User: The target is the glucose-subfamily IIA component of a Bacillota PTS system: MGLFGKKINLVAPMTGEIIDITEVEDITFAQKFLGDGVAIRPTEGLVVAPADGEVMQVFHTKHAIGLNIKGVELLIHIGMNTVELKGEGFEVFVEQGQKVKAGDKLVKVDLDLLKEKGYPIETPVVVTNMDDIKSLSKQSGNVTAGSDEIMEIKK

The starting design is a 68-residue minibinder: QNYSSQDVSKILMQILDEAKSLEEAKERADKLWEEIEKMESPDLEYIMFVFRKALKAILLELERRLAQ

Modelled complex:
Amino acid sequence: MGLFGKKINLVAPMTGEIIDITEVEDITFAQKFLGDGVAIRPTEGLVVAPADGEVMQVFHTKHAIGLNIKGVELLIHIGMNTVELKGEGFEVFVEQGQKVKAGDKLVKVDLDLLKEKGYPIETPVVVTNMDDIKSLSKQSGNVTAGSDEIMEIKK
Amino acid sequence: QNYSSQDVSKILMQILDEAKSLEEAKERADKLWEEIEKMESPDLEYIMFVFRKALKAILLELERRLAQ
């Protein structure tokens, strides 16, 4: 019987303000085509692991990273349209297949560069395998990376 | 022709709105995929990721609509 579903808590991967995912500019995220979650409007460029897990993918353009967290597939997409930067302004600390713990450094982005070049900084944090998820609850407000909960997921 | 991830999302949304069967949707998606595969761009890896995830999402939604 399914009374013992796994509960997974994600802490903030970036320090900033939680934004409803439907309010971001990119329809890929706003229409939830990649999945459900939140966005963060960051005040700091450091991106950390939101839970213990494994790095599934680091895109060559370094603007996004995929994680597997106990079967939850999570995408952190830093800013909007930032694939166009082709890695400029991003420093990656991890590689595909690497195991990580909550709070471990993943990527650092130069937020001032994004703002200067006119890229929105709102950063989607979405579950990309929602068909495997029983429920997802979301927090709101200001959060500190590696500390404050942003989502609770039940598989 | 080079597609952005948003172009891919818009086309897949059109397929969801227009297709009358899963077979039609898959056929139209296959044609888009063939065009994507021919692209020469550092963005290709991300665009292919978006296509795969978004296609899965729209096929599940189309299936729900057809099952009414």

How does it sit on the target?

Advisor: The structures and binding outcomes here are all computed, not measured. The binder engages mainly through helices 1 and 3. Helix 1 lies against the target's Asp26, Ile27, Thr28 and Phe33. On helix 3, binder residues Glu45, Tyr46 and Phe49 gather around target Phe59, while Lys53 and Lys56 form salt bridges with target Glu73 and Asp131. Each mutant is made from and compared with the reference, the best design so far, beginning with this one.

User: Binder Tyr46 touches target Phe59, His63 and His77, and hydrogen-bonds to His77. What does Tyr46Phe do?

Advisor: Predicted affinity is about the same, so the reference stays. Phenylalanine keeps target Phe59 and His77 and adds Phe29 and Leu75. Contacts shift elsewhere too, including loss of the binder's Lys56 salt bridge, but the hydroxyl appears dispensable.

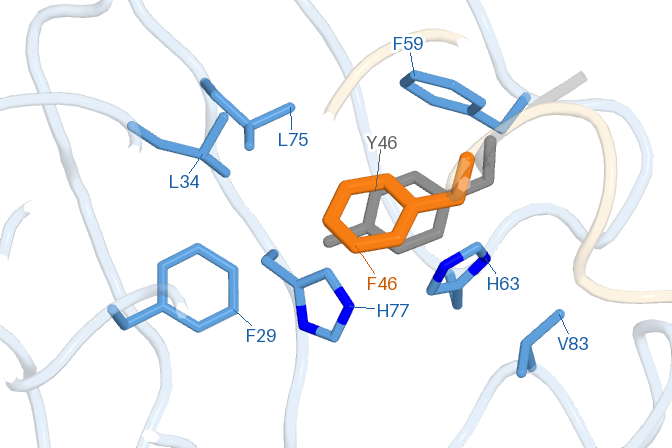
Tyr46Phe, with the old side chain in gray, the new one in orange and target residues, including Phe59, Leu75 and His77, in blue. Dashes in these pictures mark polar contacts in a single prediction; some don't hold up in repeat predictions, and the text doesn't count them.

User: What about Tyr46Arg, which replaces the ring against target Phe59 with a charged chain?

Advisor: This mutant is predicted to bind far more weakly. No reliable bound arrangement emerges, so there are no new contacts to describe. Burying a positive charge among the target's aromatic residues is probably costly.

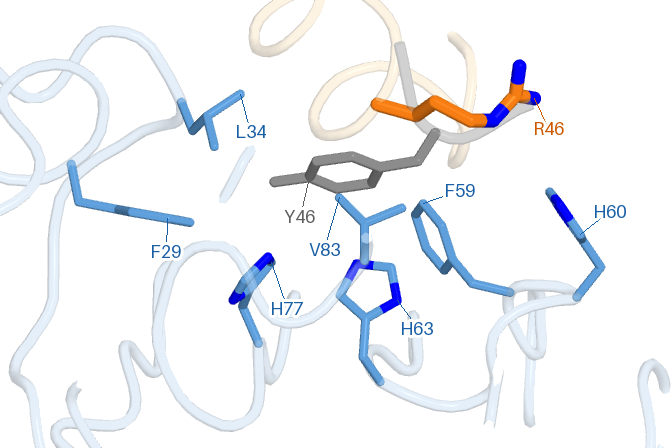
Tyr46Arg beside target Phe59, His63 and His77.

User: And Tyr46Ile, putting a branched hydrophobic residue in that spot?

Advisor: It is a poorer predicted binder. Isoleucine touches target Phe59 and His63 but no longer His77, suggesting that hydrophobicity is not enough without the reach or shape to fill the site.

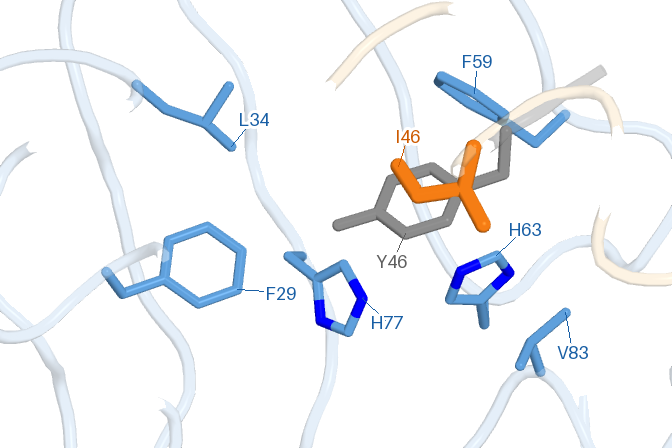
Tyr46Ile among target Phe59, His63 and His77.

User: Tyr46His + Lys56Asn changes both that ring and the binder lysine paired with target Asp131. How does it fare?

Advisor: The pair is computed to be strongly unfavorable, and the binder cannot be placed with confidence. A smaller polar ring and removal of the lysine's charge could both contribute, but their effects cannot be separated.

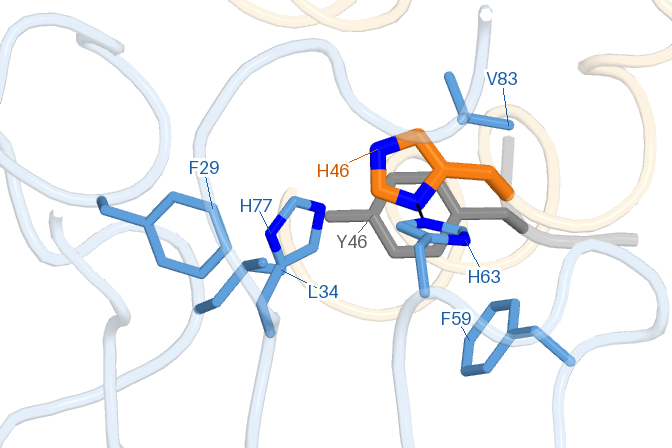
The Tyr46His mutation near target Phe59, His63 and His77.

User: On binder helix 1, Gln6 rests against target Asp26 and hydrogen-bonds to Asn81. What happens with Gln6Arg?

Advisor: Predicted binding is essentially unchanged, and glutamine stays. Arginine only grazes those residues, so placing a positive charge near target Asp26 does not produce a steady salt bridge.

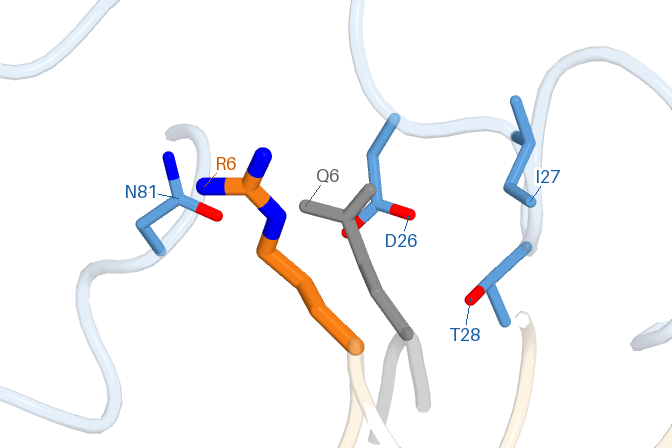
Gln6Arg with target Asp26, Ile27, Thr28 and Asn81.

User: What does Tyr46Met do, setting a flexible chain where the ring meets target Phe59 and the histidines?

Advisor: The mutation is computed to be neutral and is not carried forward. Methionine reaches both Phe59 and His77 on the target, so a long, unbranched side chain seems able to stand in for the ring.

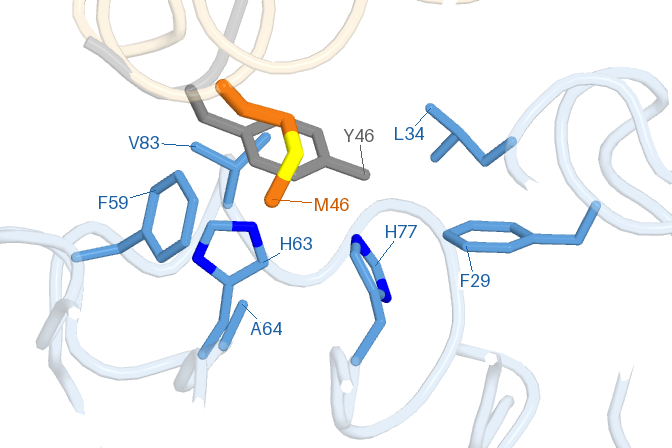
Tyr46Met beside target Phe59, His63 and His77.

User: Binder Glu45, early in helix 3, touches target Phe59 and hydrogen-bonds to Gln57 and to the side chain and backbone of His60. What about Glu45Phe?

Advisor: It is predicted to destabilize the complex. The ring lies against target Gln57 and Phe59 but cannot make those hydrogen bonds, a likely source of the penalty. Farther along the helix, binder Lys53 also loses its salt bridge to target Glu73.

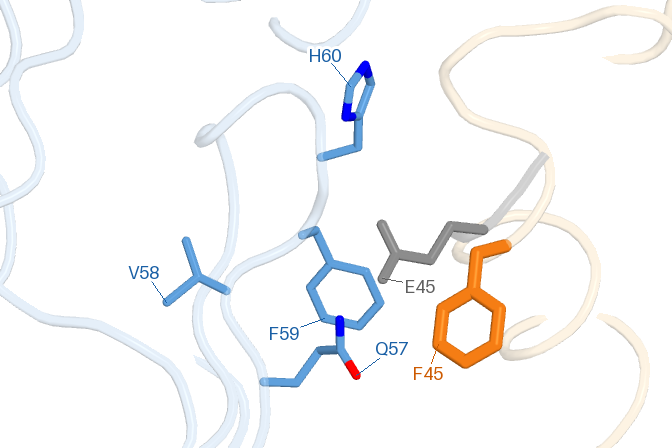
Glu45Phe with target Gln57, Val58, Phe59 and His60.

User: A turn later, binder Phe49 sits against target Phe59 and Leu75. Does Phe49Tyr change anything?

Advisor: Predicted affinity stays level, and the reference keeps phenylalanine. Tyrosine has the same partners, and its hydroxyl appears to be accommodated without gaining a hydrogen bond to the target.

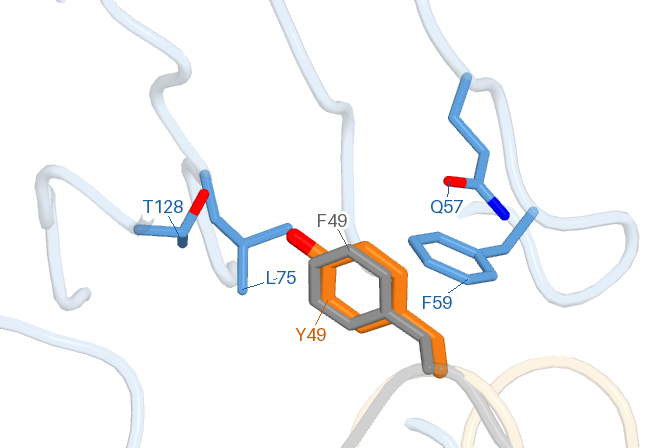
Phe49Tyr near target Gln57, Phe59, Leu75 and Thr128.

User: Binder Leu66, near the end of helix 3, has no steady contact with the target. What does Leu66Glu do?

Advisor: It makes no appreciable difference to predicted binding, so leucine stays. Glutamate is also clear of the target, which probably explains why the added charge matters so little.

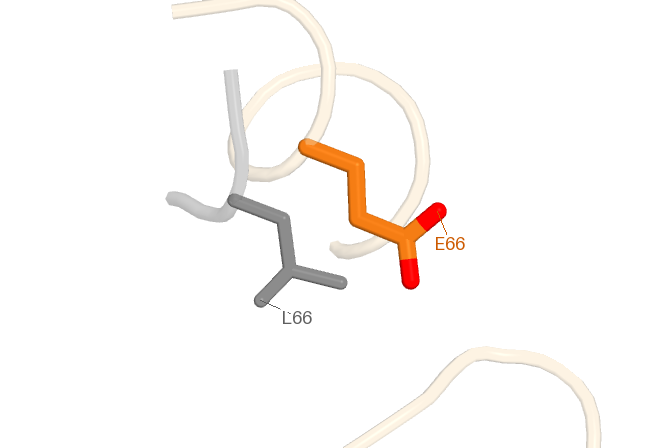
Leu66Glu, with no target residue close enough to be drawn.

User: Binder Ala54, in the middle of helix 3, touches target Phe33. How does Ala54Gly fare?

Advisor: This mutant is predicted to bind more tightly and becomes the reference. Glycine only brushes target Phe33 and Leu34, while binder Lys53 gives up contact with Leu34 and gains a hydrogen bond to target Thr128. Glycine usually costs helix stability, but removing the methyl group may let this helix settle more comfortably against the target.

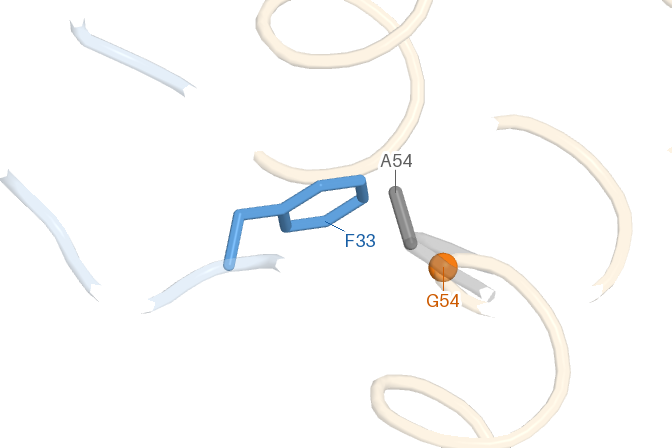
Ala54Gly next to target Phe33.

User: With Gly54 in place, what about Gln6Phe + Leu60Ala? Binder Gln6 touches target Asp26, and binder Leu60, on helix 3, touches target Asp131.

Advisor: Predicted affinity is lower. Phenylalanine lies against target Ile27 instead, alanine makes no lasting contact, and the salt bridge from binder Lys56 to target Asp131 disappears. Loosening around Asp131 is a plausible cause, though neither mutation is isolated.

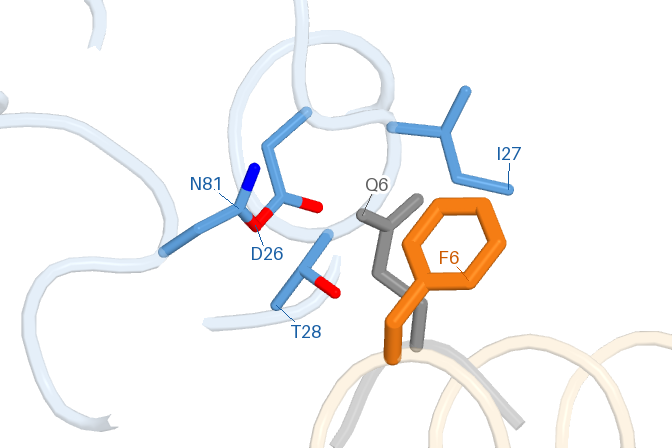
The Gln6Phe mutation with target Asp26, Ile27, Thr28 and Asn81.

User: Binder Tyr46 still contacts target Phe59, His63 and His77 in this reference. What does Tyr46Gln do?

Advisor: It is a comparable predicted binder, and tyrosine stays. Glutamine touches target Phe59 and Val83 and hydrogen-bonds to His63 and His77. Those polar interactions may make up for the missing ring.

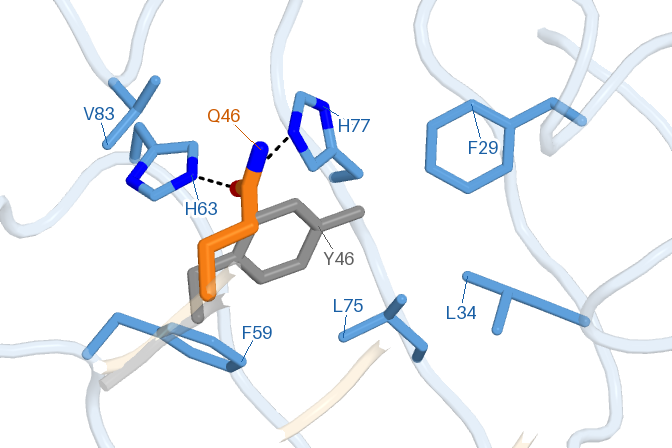
Tyr46Gln among target Phe59, His63, His77 and Val83.

User: Leu12Val + Tyr46Ser shortens that same tyrosine and a binder helix 1 leucine that touches target Phe33. What is the result?

Advisor: Predicted affinity is much lower. Valine still meets target Phe33, but serine hardly reaches Phe59, His63 or Val83, and the binder's Lys56 salt bridge is lost. An underfilled site at position 46 is a reasonable inference, although the valine may contribute.

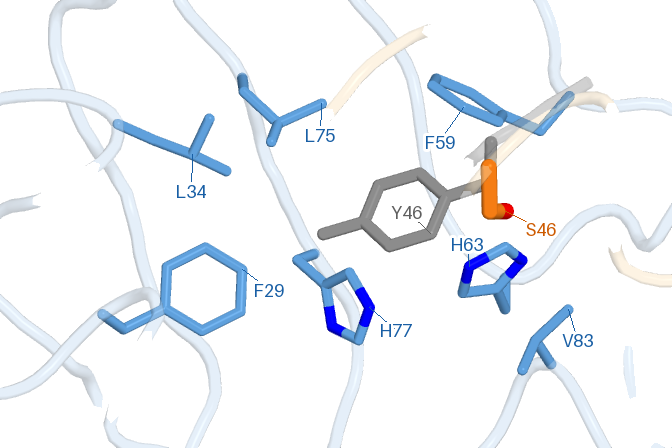
The Tyr46Ser mutation near target Phe59, His63, His77 and Val83.

User: And Tyr46Asn + Lys53Tyr? Besides the ring, it replaces the binder lysine that pairs with target Glu73 and hydrogen-bonds to Thr128.

Advisor: Together they are predicted to destabilize the complex severely. Asparagine touches target Phe59 and His63 but misses His77. The new tyrosine rests on target Thr128 and offers Glu73 a hydrogen bond in place of the salt bridge, while binder Val50 loses target Leu34. Shorter reach, lost charge pairing or both could be responsible.

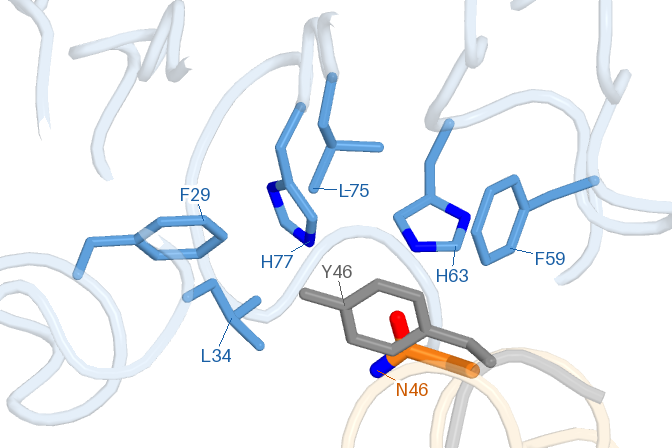
The Tyr46Asn mutation beside target Phe59, His63 and His77.

User: Glu45Asp shortens the binder acid that hydrogen-bonds to target Gln57 and His60. How does that compare?

Advisor: It is computed to be favorable, and Asp45 joins Gly54 in the reference. Aspartate lies against target Phe59 and His60 and keeps the hydrogen bond to the His60 backbone, while those to the Gln57 and His60 side chains are gone. A shorter, less flexible chain may hold the backbone bond at lower cost, though the contacts alone do not explain the gain.

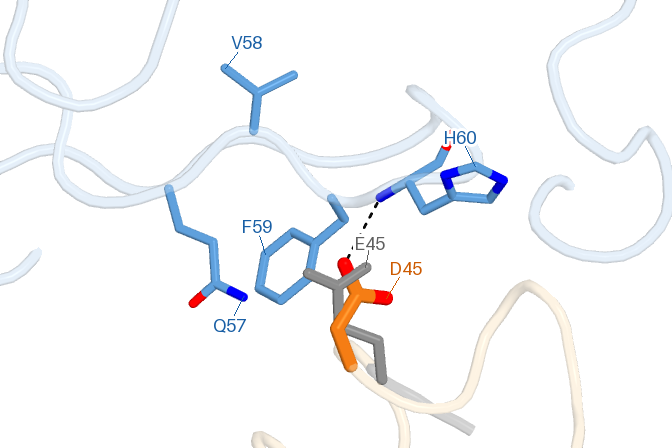
Glu45Asp with target Gln57, Val58, Phe59 and His60.

User: Binder Trp33 is on helix 2 and makes no lasting target contact. What about Trp33Tyr?

Advisor: The computed effect is neutral, so tryptophan stays. Tyrosine does not engage the target either, as expected for a position outside the interface.

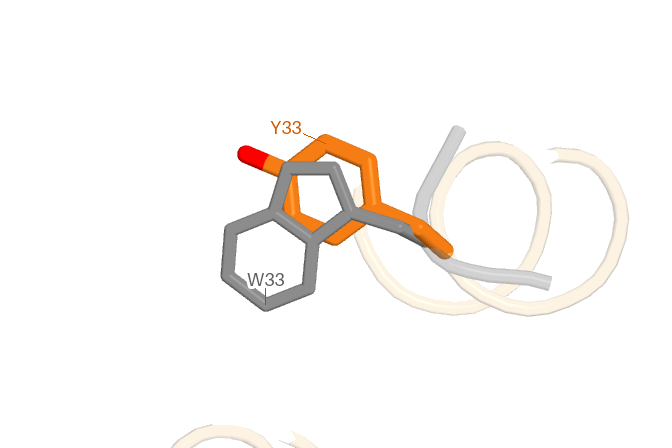
Trp33Tyr, with no target residue near enough to show.

User: How does Tyr46Phe fare alongside Asp45 and Gly54, where the tyrosine meets target Phe59, His63 and His77?

Advisor: It is again predicted to bind about as tightly as the reference, which is retained. Phenylalanine keeps those partners and adds target Leu75, further suggesting that the hydroxyl contributes little.

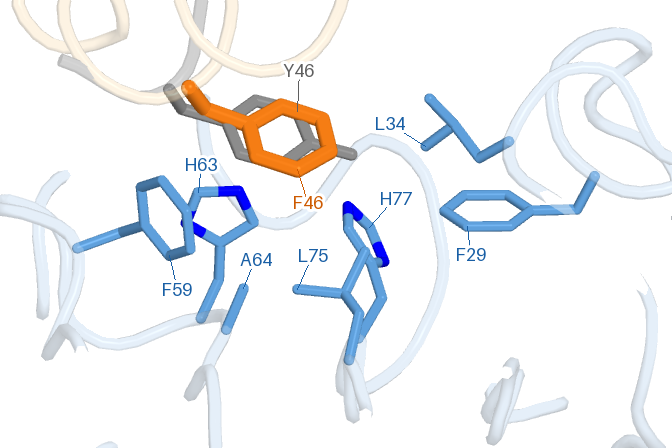
Tyr46Phe among target Phe59, His63, Leu75 and His77.

User: Binder Asp45 touches target Phe59 and His60 and bonds to the His60 backbone. What does Asp45Ser do?

Advisor: The mutant is predicted to bind more weakly. Serine makes only glancing contact with those residues and loses the hydrogen bond. Small size alone seems insufficient here, and the carboxylate probably matters.

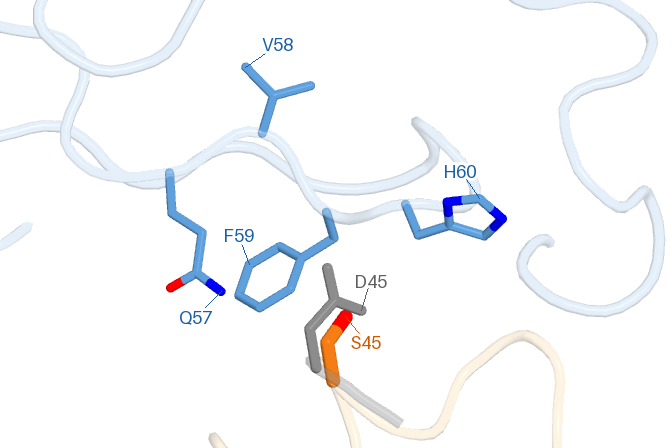
Asp45Ser near target Gln57, Phe59 and His60.

User: What about Glu37Lys + Asp43Gly? Binder Glu37, on helix 2, has no steady target contact, while binder Asp43, in the loop before helix 3, touches target Val83.

Advisor: Predicted affinity is higher, and both mutations enter the reference. Lysine stays off the interface, and glycine only skims target Thr61 and Val83, so new contacts do not explain the result. A more adaptable loop or a less negative binder might help, but neither mutation can be credited alone.

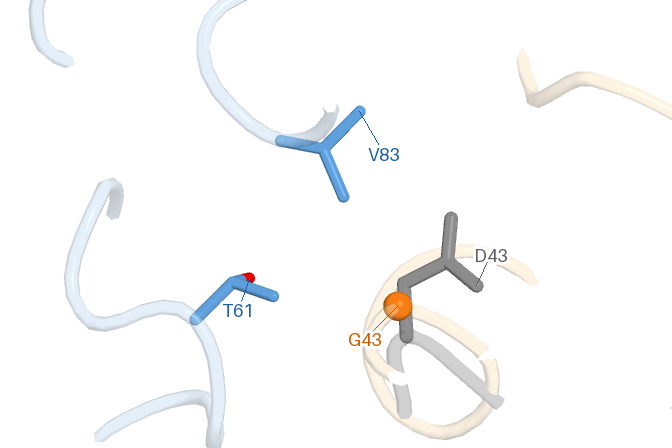
The Asp43Gly mutation beside target Thr61 and Val83.

User: Which design comes out best overall?

Advisor: The one carrying Glu37Lys + Asp43Gly + Glu45Asp + Ala54Gly is a far better predicted binder than the start, and its interface is modelled with confidence.

Its sequence is: QNYSSQDVSKILMQILDEAKSLEEAKERADKLWEEIKKMESPGLDYIMFVFRKGLKAILLELERRLAQ

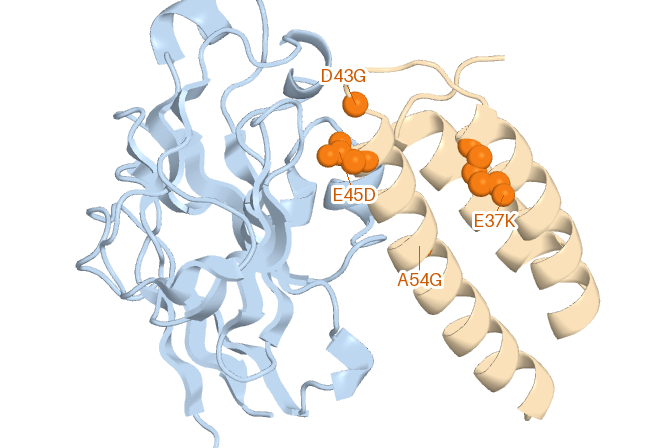
The whole final complex, with the target in pale blue, the binder in pale orange and side chains that differ from the start as orange spheres.

User: What does this target want from a binder?

Advisor: The predictions favor a helix that surrounds target Phe59 with binder positions 45, 46 and 49. Position 45 suits an acid that hydrogen-bonds to the target's His60 backbone, preferably aspartate. Position 46 suits a neutral side chain that reaches target His77, with tyrosine, phenylalanine, methionine and glutamine all serving. Position 49 accepts phenylalanine or tyrosine.

Farther along, the favored design pairs binder Lys53 with target Glu73 and sets binder Lys56 and Leu60 against target Asp131, although these positions change only in combined mutants. Binder Ser9, Leu12, Met13 and Ile58 cover target Phe33, and glycine is preferred to alanine nearby at binder position 54. The binder's Lys37 and Gly43 are favored as a pair.

The predictions argue against arginine or isoleucine at 46, phenylalanine or serine at 45, and combinations that put a short polar residue at 46 or give up the lysine salt bridges.